# Side-chain changes in a minibinder against 5-formyltetrahydrofolate cyclo-ligase

The target was 5-formyltetrahydrofolate cyclo-ligase from Siphonobacter.

Target sequence: MTKAELRKQGREQRKNLLPEEAVIHSLSIIQHFQEADFLRDIQVLHVFLPIRKQKEVDNWPLIHRIWGSYPHIQVVTSVSDLKTREMRHFPLTPDTPVVENAWGIPEPEAEEMIAEERIDLVLLPLLAFDRSGYRVGYGMGFYDRFLAKCRKDVQKVGFSFFGPSDRIDDVDRYDIPMDACVTPEGCCYFR

Starting binder sequence: MRRRRRSRRLRRSLRRILRALRALQLLAEMLRIILSFGGRGYSPRRRYDYIEYFIHKFEKAFKMLWREIKKVADQYDMTVSEFLEALISQ

Here is the predicted structure of the unmutated complex.
Amino acid sequence: MTKAELRKQGREQRKNLLPEEAVIHSLSIIQHFQEADFLRDIQVLHVFLPIRKQKEVDNWPLIHRIWGSYPHIQVVTSVSDLKTREMRHFPLTPDTPVVENAWGIPEPEAEEMIAEERIDLVLLPLLAFDRSGYRVGYGMGFYDRFLAKCRKDVQKVGFSFFGPSDRIDDVDRYDIPMDACVTPEGCCYFR
Amino acid sequence: MRRRRRSRRLRRSLRRILRALRALQLLAEMLRIILSFGGRGYSPRRRYDYIEYFIHKFEKAFKMLWREIKKVADQYDMTVSEFLEALISQ
Repeated sequence: MTKAELRKQGREQRKNLLPEEAVIHSLSIIQHFQEADFLRDIQVLHVFLPIRKQKEVDNWPLIHRIWGSYPHIQVVTSVSDLKTREMRHFPLTPDTPVVENAWGIPEPEAEEMIAEERIDLVLLPLLAFDRSGYRVGYGMGFYDRFLAKCRKDVQKVGFSFFGPSDRIDDVDRYDIPMDACVTPEGCCYFR
Repeated sequence: MRRRRRSRRLRRSLRRILRALRALQLLAEMLRIILSFGGRGYSPRRRYDYIEYFIHKFEKAFKMLWREIKKVADQYDMTVSEFLEALISQ
């Protein structure tokens, strides 16, 4: 299937997800992520802030767990520039203001930027992924650009409500595969 | 065939009940962290917003739990109260 076909399929699957199911599945994903020991050797964790209108995986319970139980881990999140397709990264603390912009996208209000090279693990939002670890996002290439600037050894972990889809037929050379993806059923690992 | 479908439905409902219970445990843990004054820089205004957020998530998880318990009770022609009493009596 093409990326465009998988986007349509992924959006349809999300539409069929009840709000209560989304809550349960988000928490199951977080539980599996914690049990898989991804946090053991990292100091800087990059998180997406879930876009409510997109029915993204809600990782706020994970963020609060990090603040409460892993204070040595710095949580980082981003503001995206739709014109340049660039992301700027900022510390996220319990007191960092987070305000939705006109499109309903949550943005941190902070001043001190974090360089991509400091990030040890990136949590990736996605609509679909295949068994090779390639993902389908919203079609703007933000995360592939971001990951290209990260260290080679950065851990790339997706959060998905659904298991792997059919092979992505139109993967190109700029697409960066994930190392793992966490679903409500467990972790999928890629080579 | 009907026994197989009922058994599959029951296993699915029990799995969803367990997931909802685990979700409620995690949400309660997050609420305890936030309610703990001085927990990693939580200002009063932010604490209120986060508490409200997680209470709404807790409500949704509880509705799912109740809905699934009701489905199981209905498979035995019981009210939820009758079903819970039967479990306690074991």

All structures and binding effects described here were predicted by computation, and none was measured.

## p.Arg22Asn

Carrying p.Arg22Asn, the binder was predicted to bind worse than the working design, initially the starting sequence. Arg22, in the binder's first helix, had made no stable target contact, yet the variant could not be placed with confidence. Asparagine favors helices less than arginine does, which may have contributed.

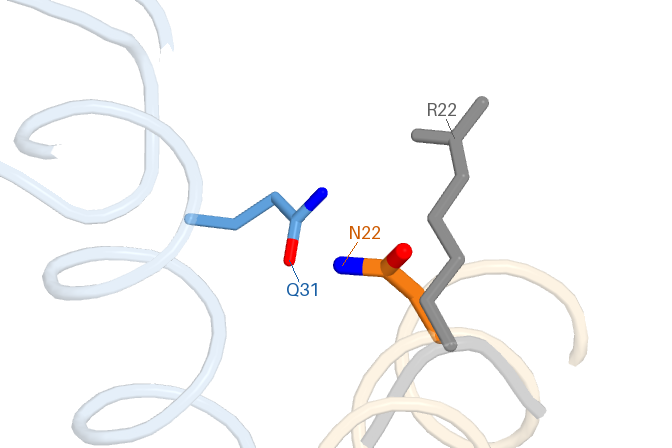
p.Arg22Asn overlaid on the earlier pose near target Gln31, with the old side chain gray, the new one orange and target residues blue. The close-ups each come from a single predicted structure, whose polar contacts are dashed; the text goes by what most predictions agree on, which may be fewer bonds.

## p.Tyr42Ala

Relative to the working design, p.Tyr42Ala gave a predicted binder of about equal strength and was not adopted. In the binder's loop, Tyr42 had hydrogen-bonded to target His64 and rested against His64 and Pro94. Alanine kept only the Pro94 contact, and binder Arg16 and Ile34 lost their contacts with target Glu21 and His64, respectively. The ring therefore appeared dispensable.

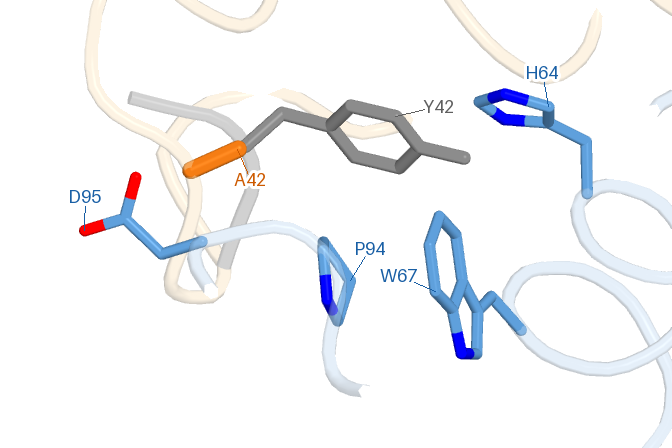
p.Tyr42Ala with target His64, Trp67, Pro94 and Asp95.

## p.Arg46Tyr

Predicted binding with p.Arg46Tyr was far weaker than that of the working design. Arg46, in the binder's second helix, had lain against target Asp95 and Pro97, whereas the variant had no reliable pose. A rigid, neutral ring may have suited this acidic loop less than a flexible cation did.

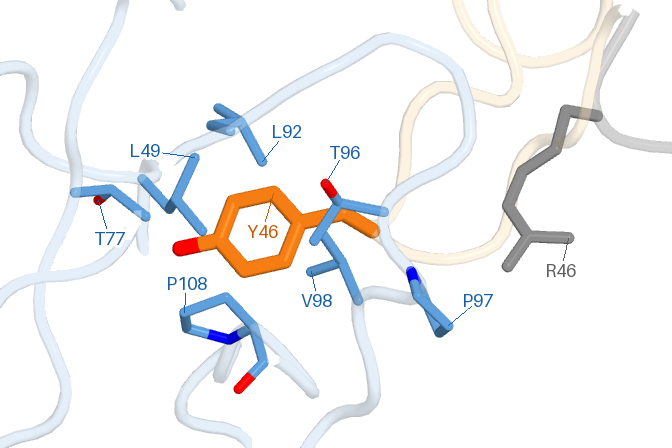
p.Arg46Tyr overlaid on the earlier pose, with target residues including Thr96, Pro97 and Val98.

## p.Glu29Leu

The p.Glu29Leu variant was compared with the working design, and its predicted binding was judged far worse. Glu29, in the first helix, had formed a salt bridge with target Arg65. Leucine cannot supply that charge, which plausibly explained why no dependable binding arrangement emerged.

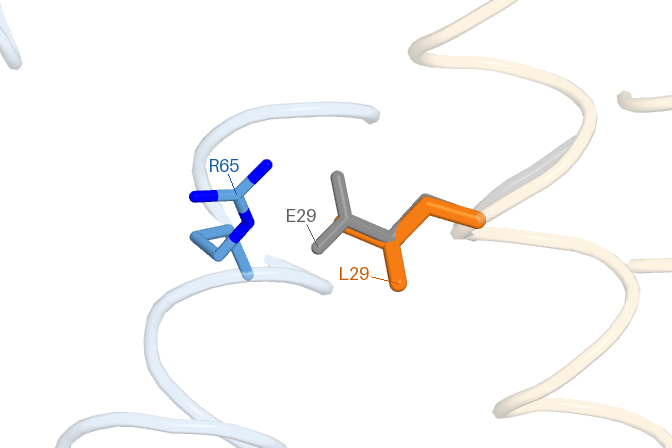
p.Glu29Leu overlaid on the earlier pose beside target Arg65.

## p.Ala23Lys

The predicted effect of p.Ala23Lys on binding was strongly unfavorable. Binder Ala23 had sat against target Leu27, and with lysine the position of the binder became uncertain. A long, charged side chain probably fitted poorly where a methyl group had met a hydrophobic surface.

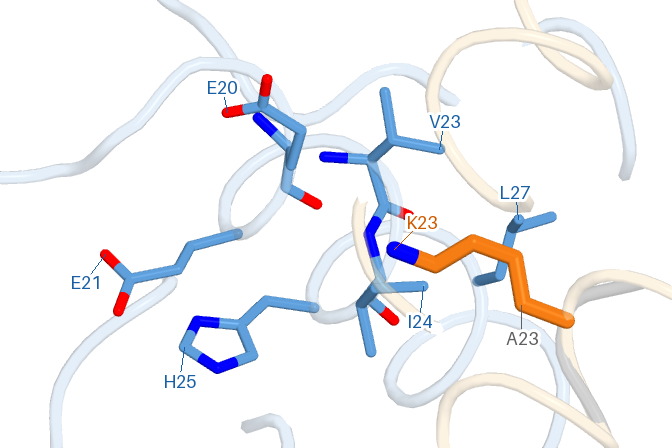
p.Ala23Lys overlaid on the earlier pose, with target residues including Val23, Ile24 and Leu27.

## p.Leu27Phe

With p.Leu27Phe, the binder was expected to bind far worse than the working design. The binder's Leu27 had packed against the target's own Leu27, but phenylalanine yielded no trustworthy pose. Since both side chains are hydrophobic, the size or shape of the ring was the likelier obstacle.

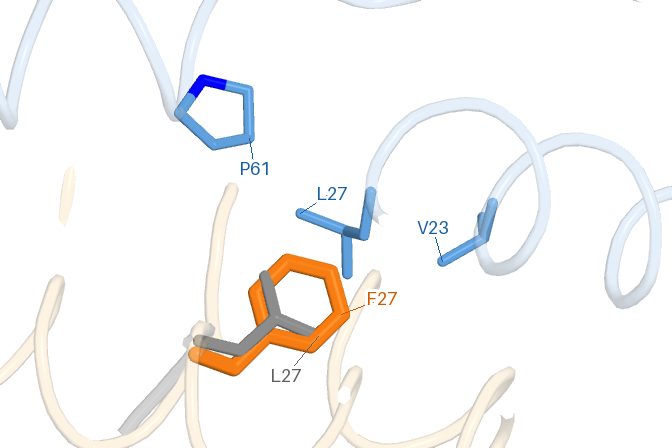
p.Leu27Phe with target Val23, Leu27 and Pro61.

## p.Leu26Gln

Against the working design, p.Leu26Gln made a much poorer predicted binder. Binder Leu26 had also touched target Leu27, and the glutamine variant could not be docked confidently. An amide presumably covered this nonpolar patch less well. The starting sequence remained the working design.

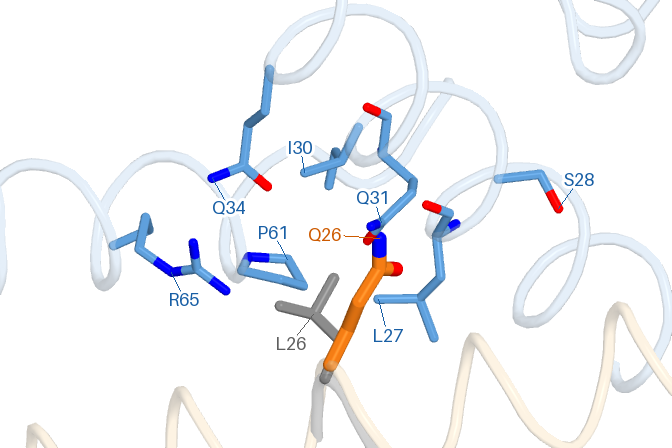
p.Leu26Gln overlaid on the earlier pose, with target residues including Leu27, Gln31 and Arg65.

## p.Lys60Leu

Predicted binding with p.Lys60Leu was stronger than that of the working design, and the change was carried forward. In the second helix, leucine lay against target Pro19, Glu20 and Val23, just as lysine had. It may have matched the proline and valine better by presenting a wholly nonpolar surface. The gain came although binder Arg16 lost its salt bridge with target Glu21, and binder Ile34 its contact with target His64.

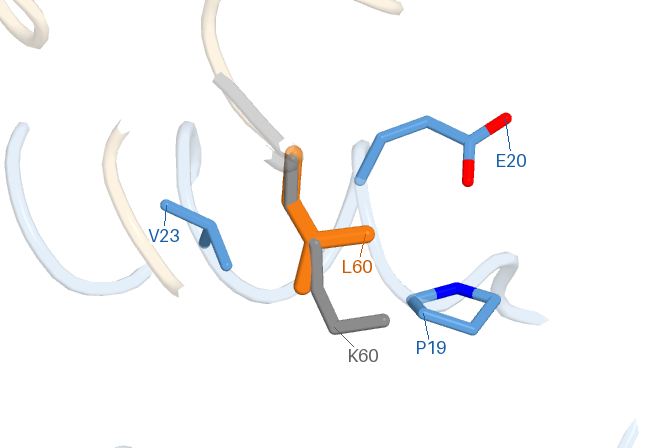
p.Lys60Leu with target Pro19, Glu20 and Val23.

## p.Leu60Arg

The p.Leu60Arg variant was judged a weaker predicted binder than the working design, so leucine stayed. Arginine still reached target Pro19 and Val23 but no longer packed against Glu20. Binder Lys63 gained a salt bridge with that glutamate, while binder Met64 lost contact with target Glu21. Together with the lysine result, this suggested that the site preferred a hydrophobic group to a cation, despite the nearby acid.

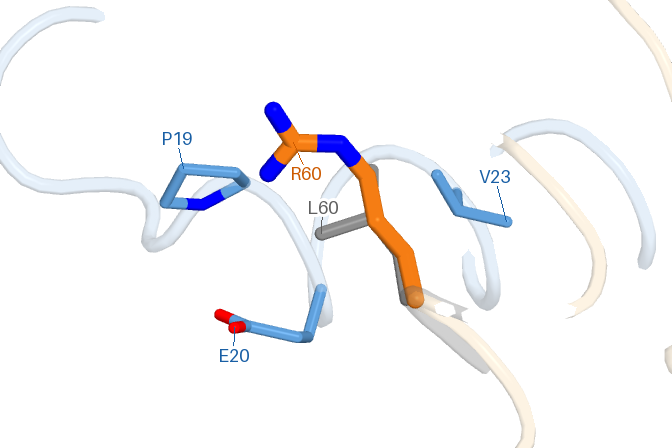
p.Leu60Arg with target Pro19, Glu20 and Val23.

## p.Tyr50Ser

The computed effect of p.Tyr50Ser on binding was unfavorable. From the second helix, Tyr50 had contacted target His64, Trp67 and Pro94 and hydrogen-bonded to the Pro94 backbone. Serine, apparently too short to bridge that gap, made no lasting contact. Binder Tyr42 also lost its His64 hydrogen bond and Pro94 contact, and new packing by binder Ile33 and Ile34 evidently did not compensate.

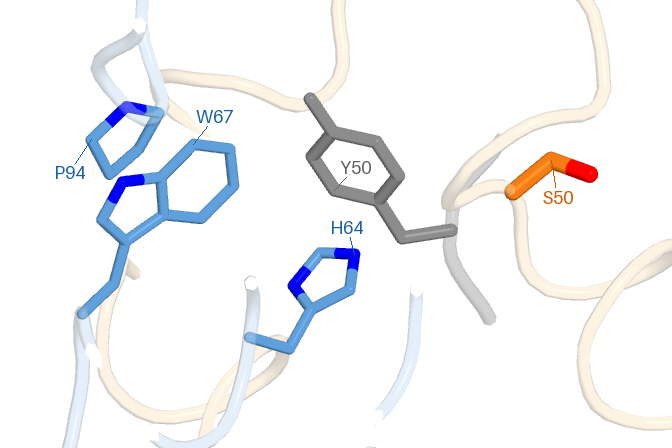
p.Tyr50Ser with target His64, Trp67 and Pro94.

## p.Tyr42Lys

Carrying p.Tyr42Lys, the binder was predicted to bind much like the working design, which was retained. Lysine kept none of the tyrosine's contacts with target His64 and Pro94, and hydrogen bonds from binder Ser43 and Tyr50 were also lost. However, binder Ile33 and Ile34 now met His64, and binder Phe37 met Pro94, perhaps offsetting these losses. As with alanine, the tyrosine seemed replaceable.

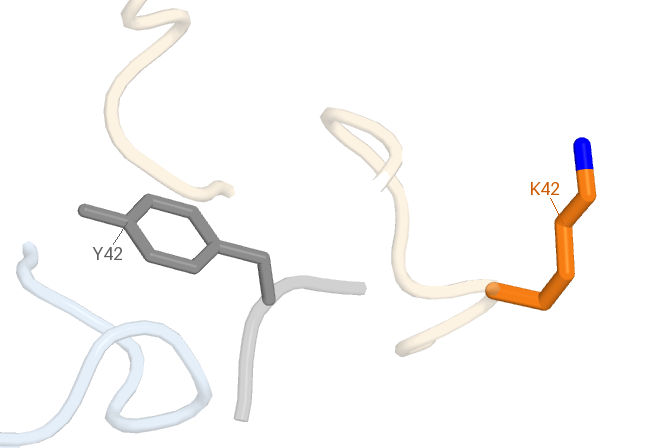
p.Tyr42Lys with the old binder overlaid on the new pose and no target residue close enough to draw.

## p.Ile33Met

Relative to the working design, p.Ile33Met produced an equivalent predicted binder and was set aside. Ile33, in the first helix, had only grazed target Arg65, Gly68 and Ser69, whereas methionine settled against Gly68. Binder Arg40 gained a hydrogen bond to the Gly68 backbone, but binder Met30 lost contact with target Pro61, so the effects may have cancelled.

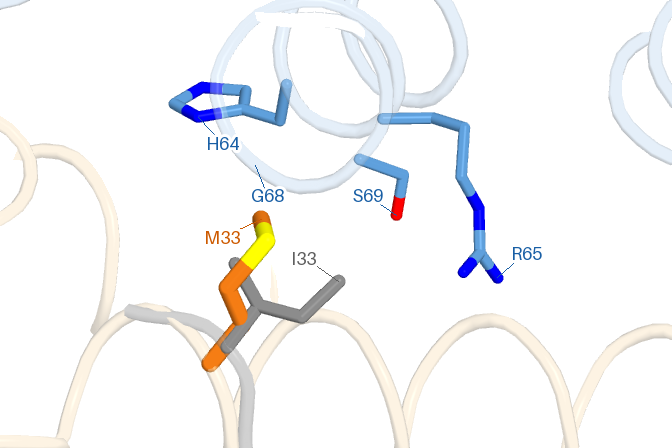
p.Ile33Met with target His64, Arg65, Gly68 and Ser69.

## p.Met30Val

Predicted binding with p.Met30Val exceeded that of the working design, and valine was kept alongside Leu60. Met30, in the first helix, had rested on target Pro61 and Arg65, while valine rested on Pro61 and His64. Binder Ile34 also regained its contact with target His64, and binder Phe54 packed against target Trp60. The compact side chain may have let both binder helices seat more closely.

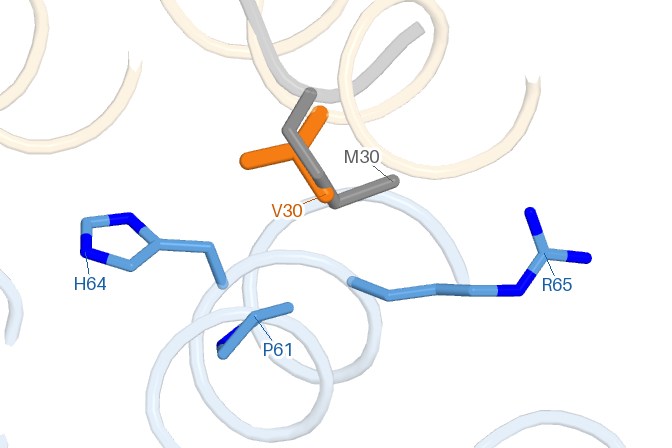
p.Met30Val with target Pro61, His64 and Arg65.

## p.Arg40Lys

The p.Arg40Lys variant was judged comparable to the working design in predicted binding and was not taken up. In the binder's loop, arginine had brushed target Trp67, Pro71 and Pro94, and lysine brushed only Pro94. Exchanging cations at so peripheral a position probably altered little.

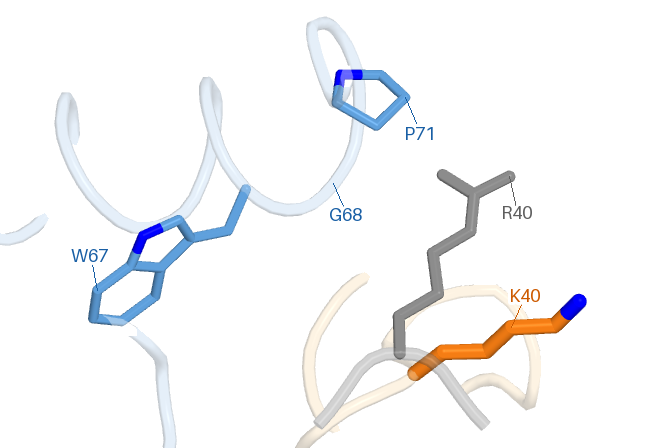
p.Arg40Lys with target Trp67, Gly68 and Pro71.

## p.Arg32Glu

The predicted effect of p.Arg32Glu on binding was neutral, leaving the working design unchanged. Neither side chain at this first-helix position engaged the target consistently, which probably explained why reversing the charge was tolerated.

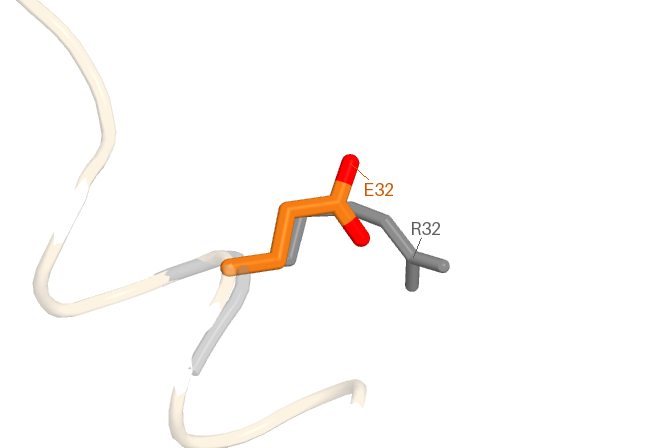
p.Arg32Glu, with no target residue close enough to draw.

## p.Leu26Tyr

With p.Leu26Tyr, the binder was expected to bind about as well as the working design, and leucine was retained. Tyrosine preserved the contact with target Leu27, extended to target Ile30, Gln31, Gln34, Pro61 and Arg65, and hydrogen-bonded to Gln34. Unlike glutamine, it offered a broad nonpolar face, which may have allowed it to replace leucine. The contacts did not explain why the wider footprint brought no gain.

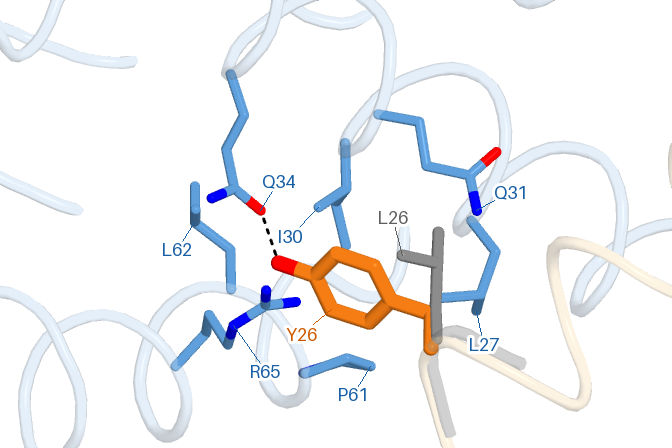
p.Leu26Tyr with target residues including Leu27, Gln31, Gln34 and Arg65.

## The resulting design and the target's preferences

The best design combined p.Lys60Leu and p.Met30Val. Its interface was modelled with confidence, and it was predicted to bind far better than the starting sequence.

Final binder sequence: MRRRRRSRRLRRSLRRILRALRALQLLAEVLRIILSFGGRGYSPRRRYDYIEYFIHKFELAFKMLWREIKKVADQYDMTVSEFLEALISQ

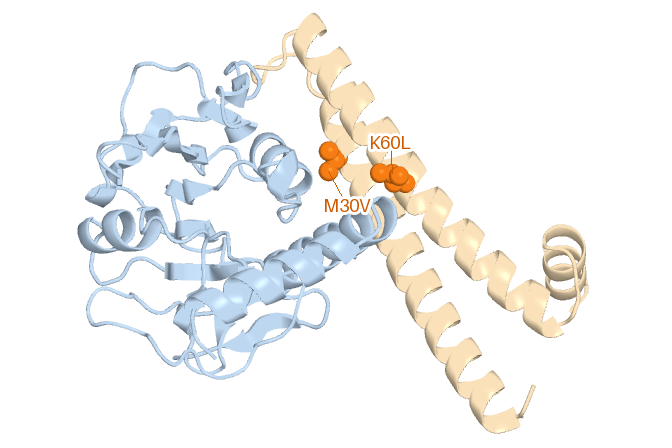
The final complex, with the target pale blue, the binder pale orange and side chains differing from the start as orange spheres.

The predictions favored closely fitted nonpolar side chains against the target's helices. Around target Leu27, this meant a small residue at binder position 23, leucine at 27, and leucine or tyrosine at 26. Valine was preferred to methionine at binder position 30, facing target Pro61 and His64, and leucine to lysine or arginine at 60, facing target Pro19 and Val23.

They also favored keeping binder Glu29 opposite target Arg65, binder Arg46 beside target Asp95, and binder Tyr50 between target His64 and Pro94. Binder Phe54 on target Trp60 and the salt bridges from binder Arg19, Lys57 and Arg67 belonged to the modelled interface, but their importance was untested. Binder positions 32, 33, 40 and 42 tolerated the substitutions tried.

In the binder, the predictions argued against lysine at 23, glutamine at 26, aromatic rings at 27 and 46, loss of the acid at 29, a cation at 60 and a short side chain at 50. They also disfavored asparagine at 22, although that position made no stable contact with the target.